Engineer: A histidine sits beside a patch of leucines on our target, a bacterial MoaD/ThiS family protein.

The target sequence is: MARVTLVVPLLLRELLGVPDGTAASFEAESLSEAMPALRRAFPKLAPHVWDETGALRKHVQVYVGEWNVRWSDVPDDVWHDGACVRVAMAVSGG

The starting minibinder, 84 residues long, is: SEDEKIIALLYGLEEILQGGDKEKKLKKAEKASEKKDLDLFLSFLSKDNRDYVYEELKDVSKKEFKKYLDKAIKIAQKEVDKEN

This is the structural model for those sequences.
Amino acid sequence: MARVTLVVPLLLRELLGVPDGTAASFEAESLSEAMPALRRAFPKLAPHVWDETGALRKHVQVYVGEWNVRWSDVPDDVWHDGACVRVAMAVSGG
Amino acid sequence: SEDEKIIALLYGLEEILQGGDKEKKLKKAEKASEKKDLDLFLSFLSKDNRDYVYEELKDVSKKEFKKYLDKAIKIAQKEVDKEN
Repeated sequence: MARVTLVVPLLLRELLGVPDGTAASFEAESLSEAMPALRRAFPKLAPHVWDETGALRKHVQVYVGEWNVRWSDVPDDVWHDGACVRVAMAVSGG
Repeated sequence: SEDEKIIALLYGLEEILQGGDKEKKLKKAEKASEKKDLDLFLSFLSKDNRDYVYEELKDVSKKEFKKYLDKAIKIAQKEVDKEN
């Protein structure tokens, strides 16, 4: 069981029901449990992250630490207390 | 839905506001709203975000585009003001 911090795009927090600070966290046993746990903990967020089939929406990226869950096999050891789950958009260039 | 339109525009604004001087960058978005010009707003975005915002906003009238973008800008301005 790890308690992890959820980070979402700053502009979307209020609309998606994600509070600032330590209240923006959730617990899950493992990475495989993290997405269901996030869905349960932040129900206003979930429809904008996953489509009707349960797949990640095309324009949404989810990171655990530095690892992008769509493109990478996320190592088990990145799932620990204090880990960060970040929901973001892809940004090409700067 | 209206929320989906606003969310798409907020994703666009998040990208536009990257790299500092957020007030100046918000004025670019305000200009797109004043002109009711979706293509102008899209021109500030990377290809992937441009495609997403276009897909969500392509069937929206110019008046509705302005309405949704003004709501998104208001949210963005509120968050920028918190940083000050």

How do we compare its mutants?

Analyst: All structures and binding changes are computed rather than measured, reflecting how a structure prediction model rates each interface. At the start, binder helix 1 lies against the target's L11, L12, L15 and that histidine, H48. Helix 4 reaches target H59, and helix 5 meets target L11.

Engineer: In helix 1, binder E4 only grazes target H48. What does E4P do?

Analyst: It ranks about the same, so the start remains the running best. Proline makes no lasting target contact. It often disrupts helices, but is probably tolerated this near the beginning of one.

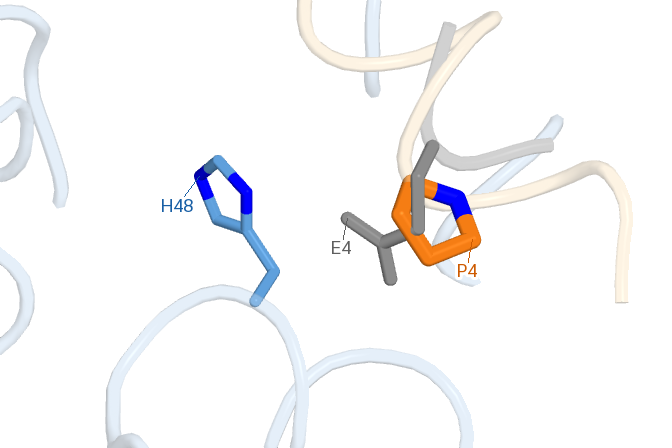
E4P beside target H48, with the old side chain gray, the new one orange and target residues blue. The close-ups each come from a single predicted structure, whose polar contacts are dashed; a bond that most other predictions lack is treated as absent in the text.

Engineer: Binder E56, in helix 4, has no regular partner on the target. What about E56F?

Analyst: Predicted affinity rises, making this the running best. The phenylalanine rests against target H48 and R57, whose flat groups plausibly suit an aromatic ring. Elsewhere, binder D3 gains a salt bridge to target K44.

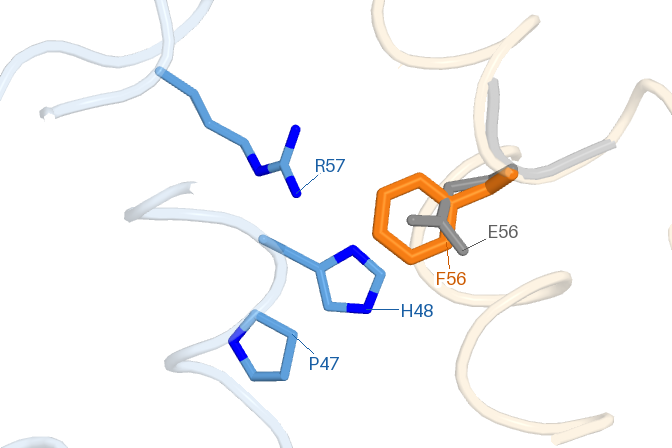
E56F with target P47, H48 and R57, the old binder laid onto the new pose.

Engineer: A turn away, binder Y52 hydrogen-bonds to target H48 and nestles among H48, R57 and H59. How does Y52I fare?

Analyst: It ranks far worse, and the model cannot place the binder reliably. Isoleucine has neither the ring nor the hydroxyl, so it probably cannot span those residues.

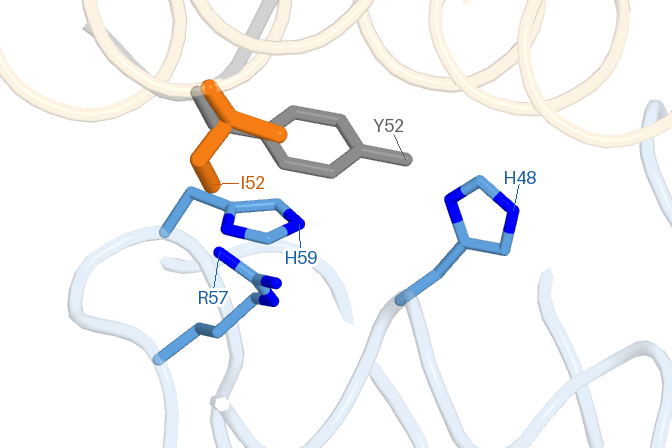
Y52I laid onto the earlier pose, with target H48, R57 and H59.

Engineer: In helix 1, binder I6 touches target L15, while binder L10 touches target L11 and L12. What happens with I6L/L10F?

Analyst: Predicted affinity falls, and no dependable pose emerges. Both swaps stay hydrophobic, which suggests that shape matters against the leucine patch, though neither can be blamed individually.

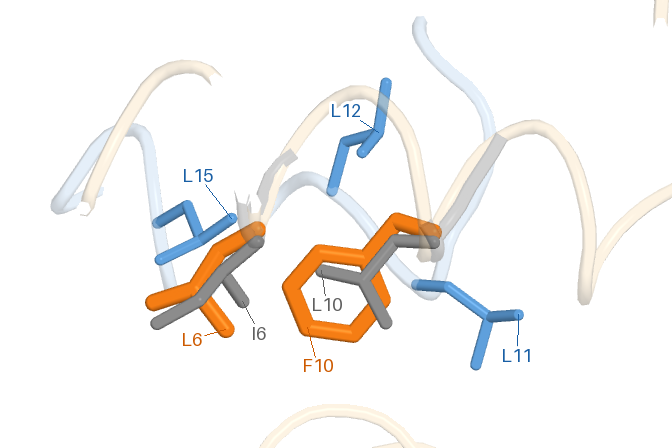
I6L/L10F with target L11, L12 and L15.

Engineer: Binder Y11, also in helix 1, contacts target P9, L12, H59, V60 and M89. And Y11S?

Analyst: That mutant ranks far better and becomes the running best. Serine keeps only target M89. Binder E14, E15 and Q18 leave that methionine, and E15 meets target A90 instead. The contacts alone don't explain the gain; perhaps the bulky tyrosine keeps the surrounding interface from settling.

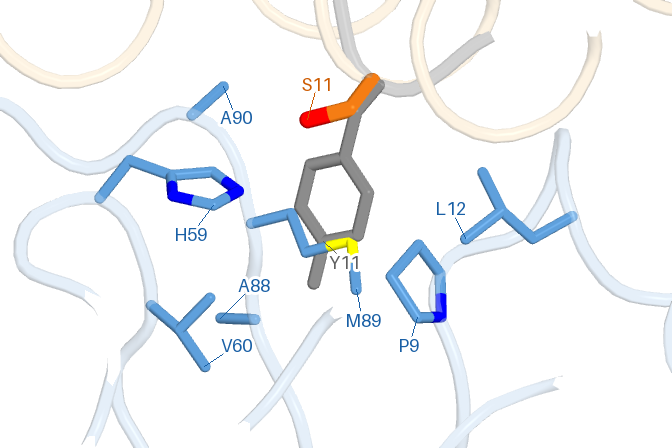
Y11S with target P9, L12, H59, V60, A88, M89 and A90.

Engineer: In the loop after helix 1, binder Q18 brushes target A90. What comes of Q18E?

Analyst: Predicted affinity holds about level, and Q18 stays. The glutamate skims target A90 and S92, probably too peripheral for its charge to matter much. Binder K82 loses its salt bridge to target D20 without evident cost.

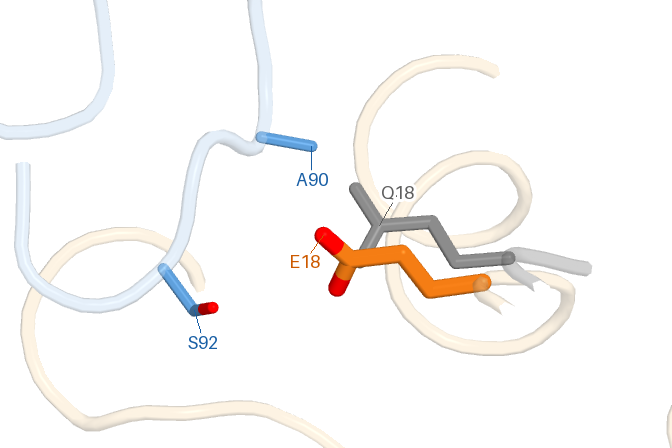
Q18E with target A90 and S92.

Engineer: Binder A8 and L17, in helix 1, lightly touch target H48 and L11 respectively. How does A8R/L17S rank?

Analyst: Far worse, with the binder's placement left uncertain. Arginine might crowd the interface or repel target R57, and serine might weaken the binder's hydrophobic core. The pair doesn't separate these possibilities.

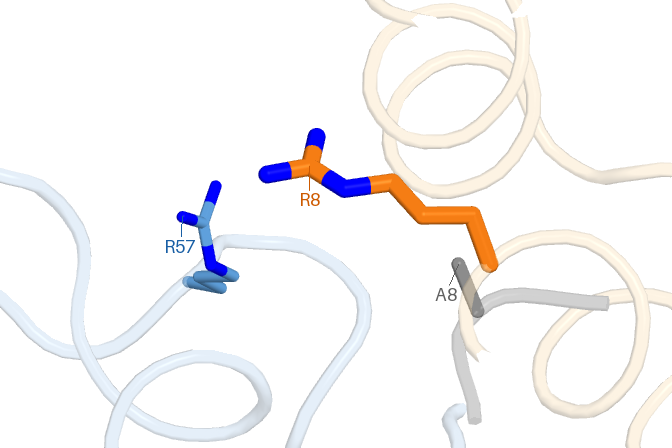
A8R with target R57.

Engineer: Binder F56 now leans on target H48. What if it becomes leucine, F56L?

Analyst: Predicted affinity falls steeply, so F56 stays. Leucine finds no stable target contact, and binder I7 loses target L12. Hydrophobicity alone seems insufficient here; the ring's reach and flat face probably matter.

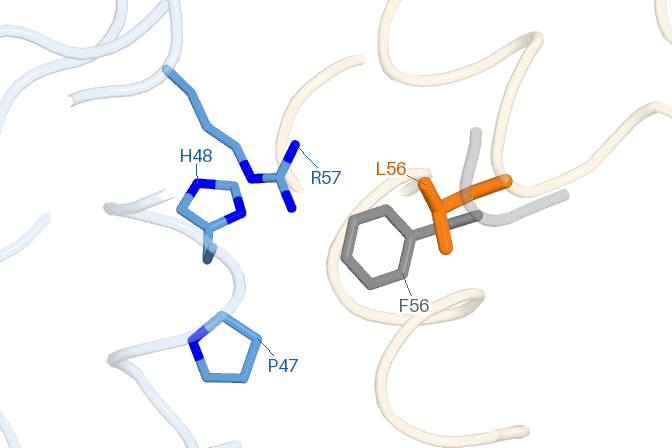
F56L with target P47, H48 and R57.

Engineer: Binder Y52 still meets target H48, R57 and H59, and binder K82, in helix 5, forms a salt bridge with target D20. What about Y52T/K82Y?

Analyst: It ranks far worse, and no trustworthy arrangement is predicted. Given Y52I, the missing tyrosine at 52 is the likelier cause, although removing the lysine's charge could contribute.

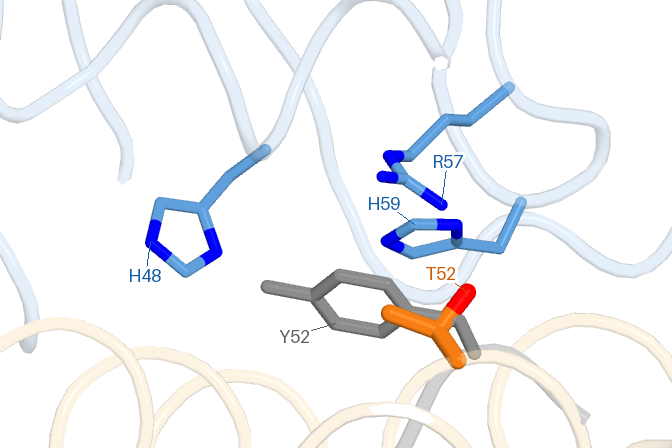
Y52T laid onto the earlier pose, with target H48, R57 and H59.

Engineer: Binder E4 grazes target P47 and H48, while binder N49, in helix 4, sits against target H59 and A90. What does E4S/N49I give?

Analyst: A rise in predicted affinity, and both swaps join the running best. S4 only brushes target H48, and I49 keeps target H59. Binder E14 loses its hydrogen bonds to the target backbone at L10 and L11, so the contacts offer no clear explanation. A nonpolar side chain may suit the face of H59, but neither swap is isolated.

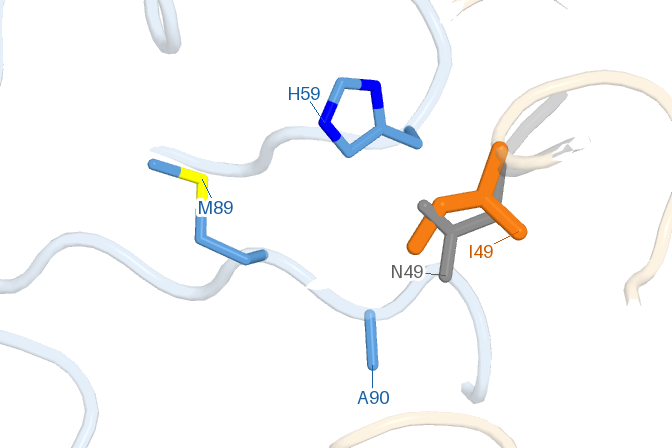
N49I with target H59, M89 and A90.

Engineer: Back to binder L10, against target L11 and L12. How does L10E do?

Analyst: The mutant ranks worse. Glutamate hardly reaches target L11, and binder I7 loses target L12 as well. A carboxylate is probably a poor partner for leucines, which offer nothing to replace its hydrogen bonds with water.

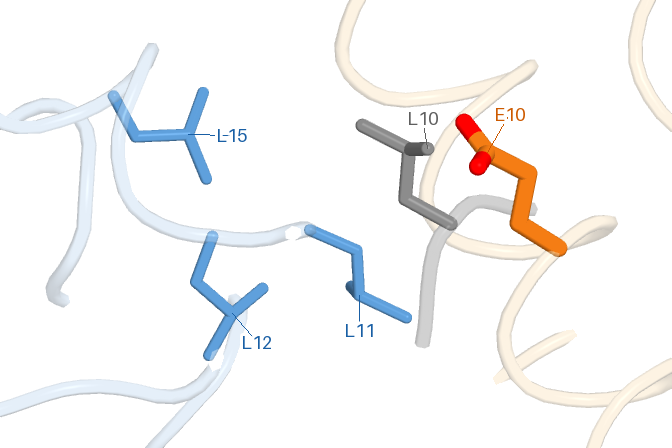
L10E with target L11, L12 and L15.

Engineer: From helix 5, binder I75 contacts target L15. What follows from I75A?

Analyst: Predicted affinity falls. Alanine just grazes target L11, while binder A76 and E79 lose target L11 and L10 respectively. The larger side chain likely helps seat helix 5 along the leucine patch.

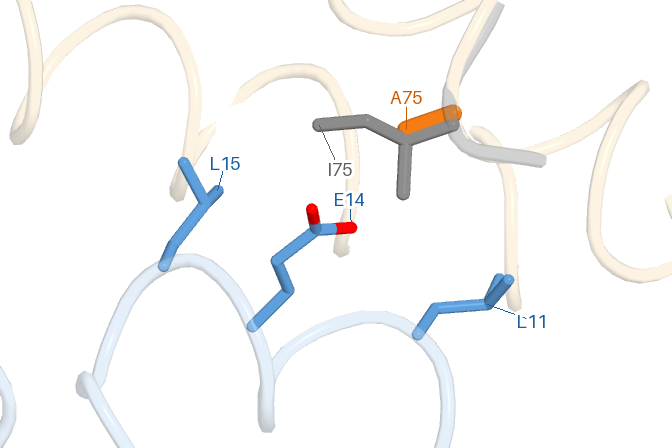
I75A with target L11, E14 and L15.

Engineer: Binder S4 brushes target H48, and binder E55, in helix 4, has a salt bridge to target R57. And S4E/E55K?

Analyst: It ranks far worse. E4 touches target L15 and hydrogen-bonds to H48, but K55 only skims target P47, E52 and R57. Since earlier running bests carry E4, suspicion falls mainly on the charge reversal, which trades a salt bridge for a positive charge near arginine.

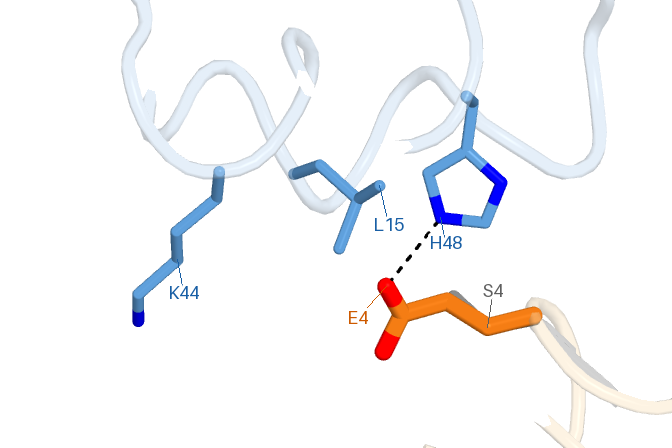
S4E with target L15, K44 and H48, the old binder laid onto the new pose.

Engineer: Binder L10 lies on target L11 and L12, and binder E14, a turn along, touches target P9. What does L10Y/E14I do?

Analyst: Predicted affinity falls sharply. The pose shifts: Y10 keeps only target L11, I14 has no lasting contact, and binder D3 loses its salt bridge to target K44. As with the mutant containing L10F, a ring may fit this patch badly, though losing the glutamate could matter too.

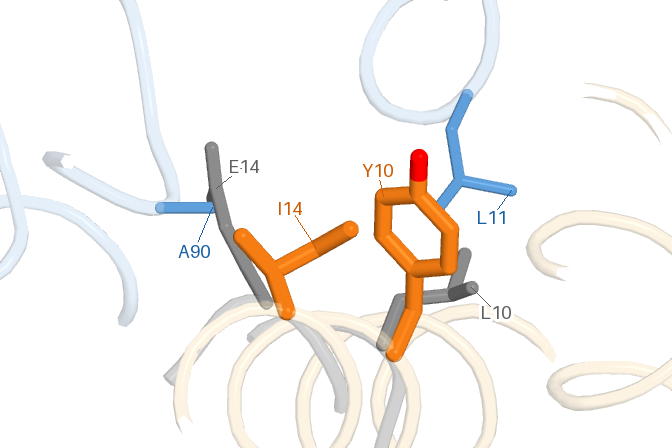
L10Y/E14I with target L11 and A90, the old binder laid onto the new pose.

Engineer: Target H48 is touched lightly by binder S4 and more fully by binder F56. Where does S4A/F56M land?

Analyst: It ranks far worse than the running best. Both new side chains merely graze H48, and the salt bridge to target K44 disappears again. Together with F56L, this points to a preference for an aromatic ring at 56, without clearing S4A.

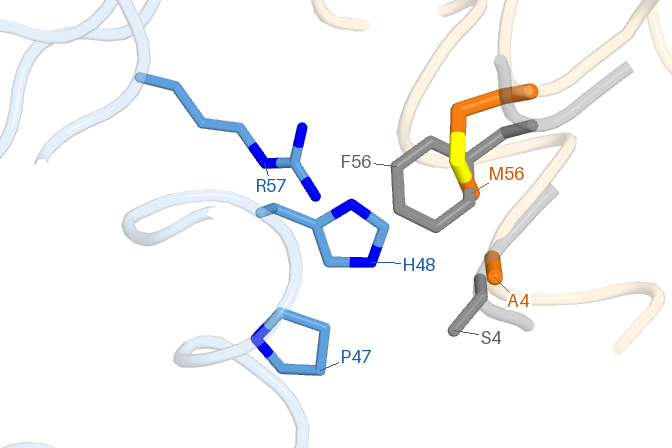
S4A/F56M with target P47, H48 and R57.

Engineer: Binder I6 meets target L15, and binder I49 meets target H59. What about I6V/I49V?

Analyst: The ranking is essentially unchanged, so the running best keeps its isoleucines. Each valine holds the same partner, suggesting that both positions tolerate a slightly smaller hydrophobic side chain.

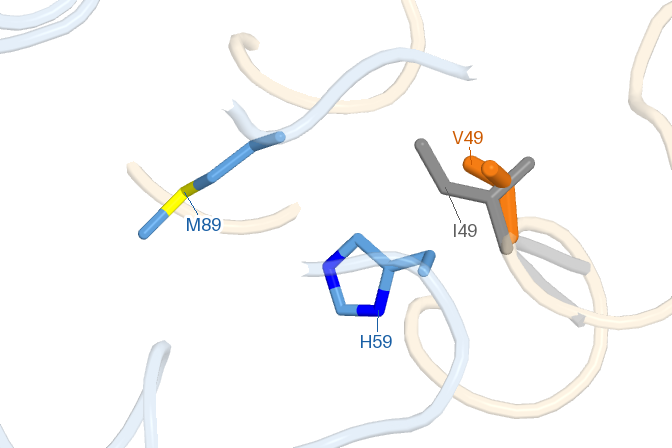
I49V with target H59 and M89.

Engineer: Binder Y52 hydrogen-bonds to target H48 and contacts R57 and H59, while binder F56 also rests on H48. How does Y52F/F56K fare?

Analyst: There is a large fall in predicted affinity, and the model settles on no reliable pose. The swaps remove the hydroxyl at 52 and replace the ring at 56 with a positive charge near target R57. Either could hurt, so the hydroxyl's own value remains unknown.

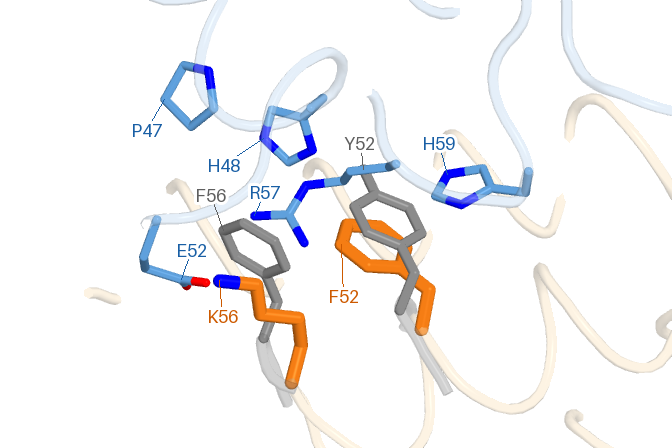
Y52F/F56K with target P47, H48, E52, R57 and H59.

Engineer: Binder L13, in helix 1, grazes target L11, and binder I49 sits on target H59. What happens with L13M/I49M?

Analyst: This mutant ranks better and takes over as the running best. M13 still only grazes target L11, whereas M49 reaches target A90 as well as H59. Binder S4 gains a hydrogen bond to target H48, and binder S11 regains target M89. The longer, flexible side chain at 49 may fill the space better, but the credit belongs to the pair.

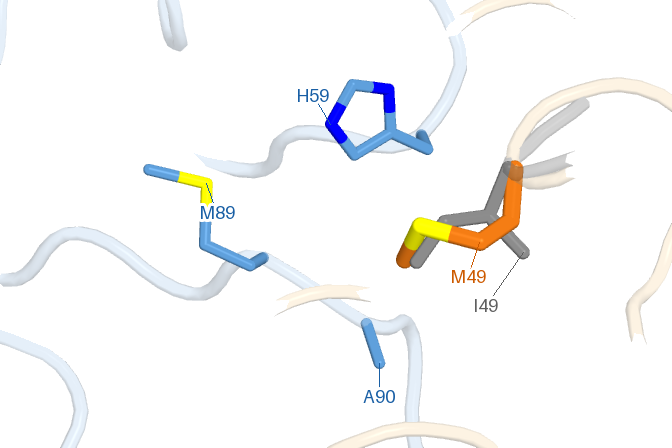
I49M with target H59, M89 and A90.

Engineer: Which design is best overall?

Analyst: That one, carrying E4S/Y11S/L13M/N49M/E56F relative to the start. It ranks far better than the start, and its interface is predicted with confidence.

Its sequence is: SEDSKIIALLSGMEEILQGGDKEKKLKKAEKASEKKDLDLFLSFLSKDMRDYVYEFLKDVSKKEFKKYLDKAIKIAQKEVDKEN

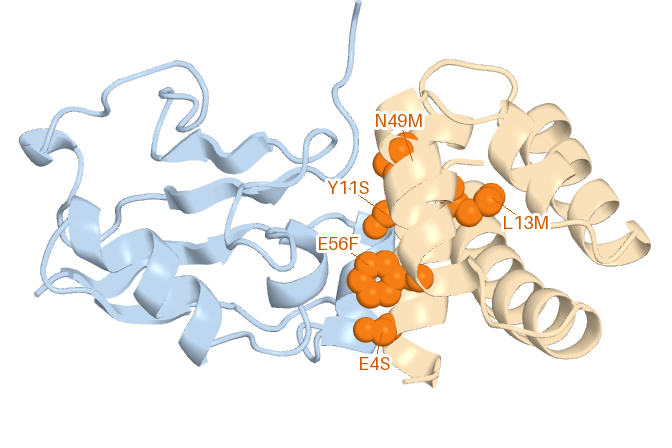
The final complex, target pale blue and binder pale orange, with side chains that differ from the start as orange spheres.

Engineer: So what does this target want from a binder?

Analyst: Around target H48, R57 and H59, the predictions favor aromatic rings on binder helix 4: tyrosine at 52 and phenylalanine at 56. Beside them, the best design has glutamate at 55 pairing with target R57, and hydrophobic methionine at 49 spanning target H59 and A90, though the evidence for those comes from paired swaps.

Against target L11, L12 and L15, they favor aliphatic side chains, especially binder L10 and I75, with I6 and I7 completing the cover. At binder position 11, small serine is preferred to tyrosine, despite touching less of the target. Polar contacts line the rim of the best model, with binder D3 and K82 pairing with target K44 and D20, and binder E14 hydrogen-bonding to the target backbone, although their individual worth is unclear.

The predictions argue against removing either helix 4 ring, putting glutamate into the leucine patch, or trimming binder position 75 to alanine. With less certainty, they also disfavor an aromatic at binder position 10 and positive charges near target R57.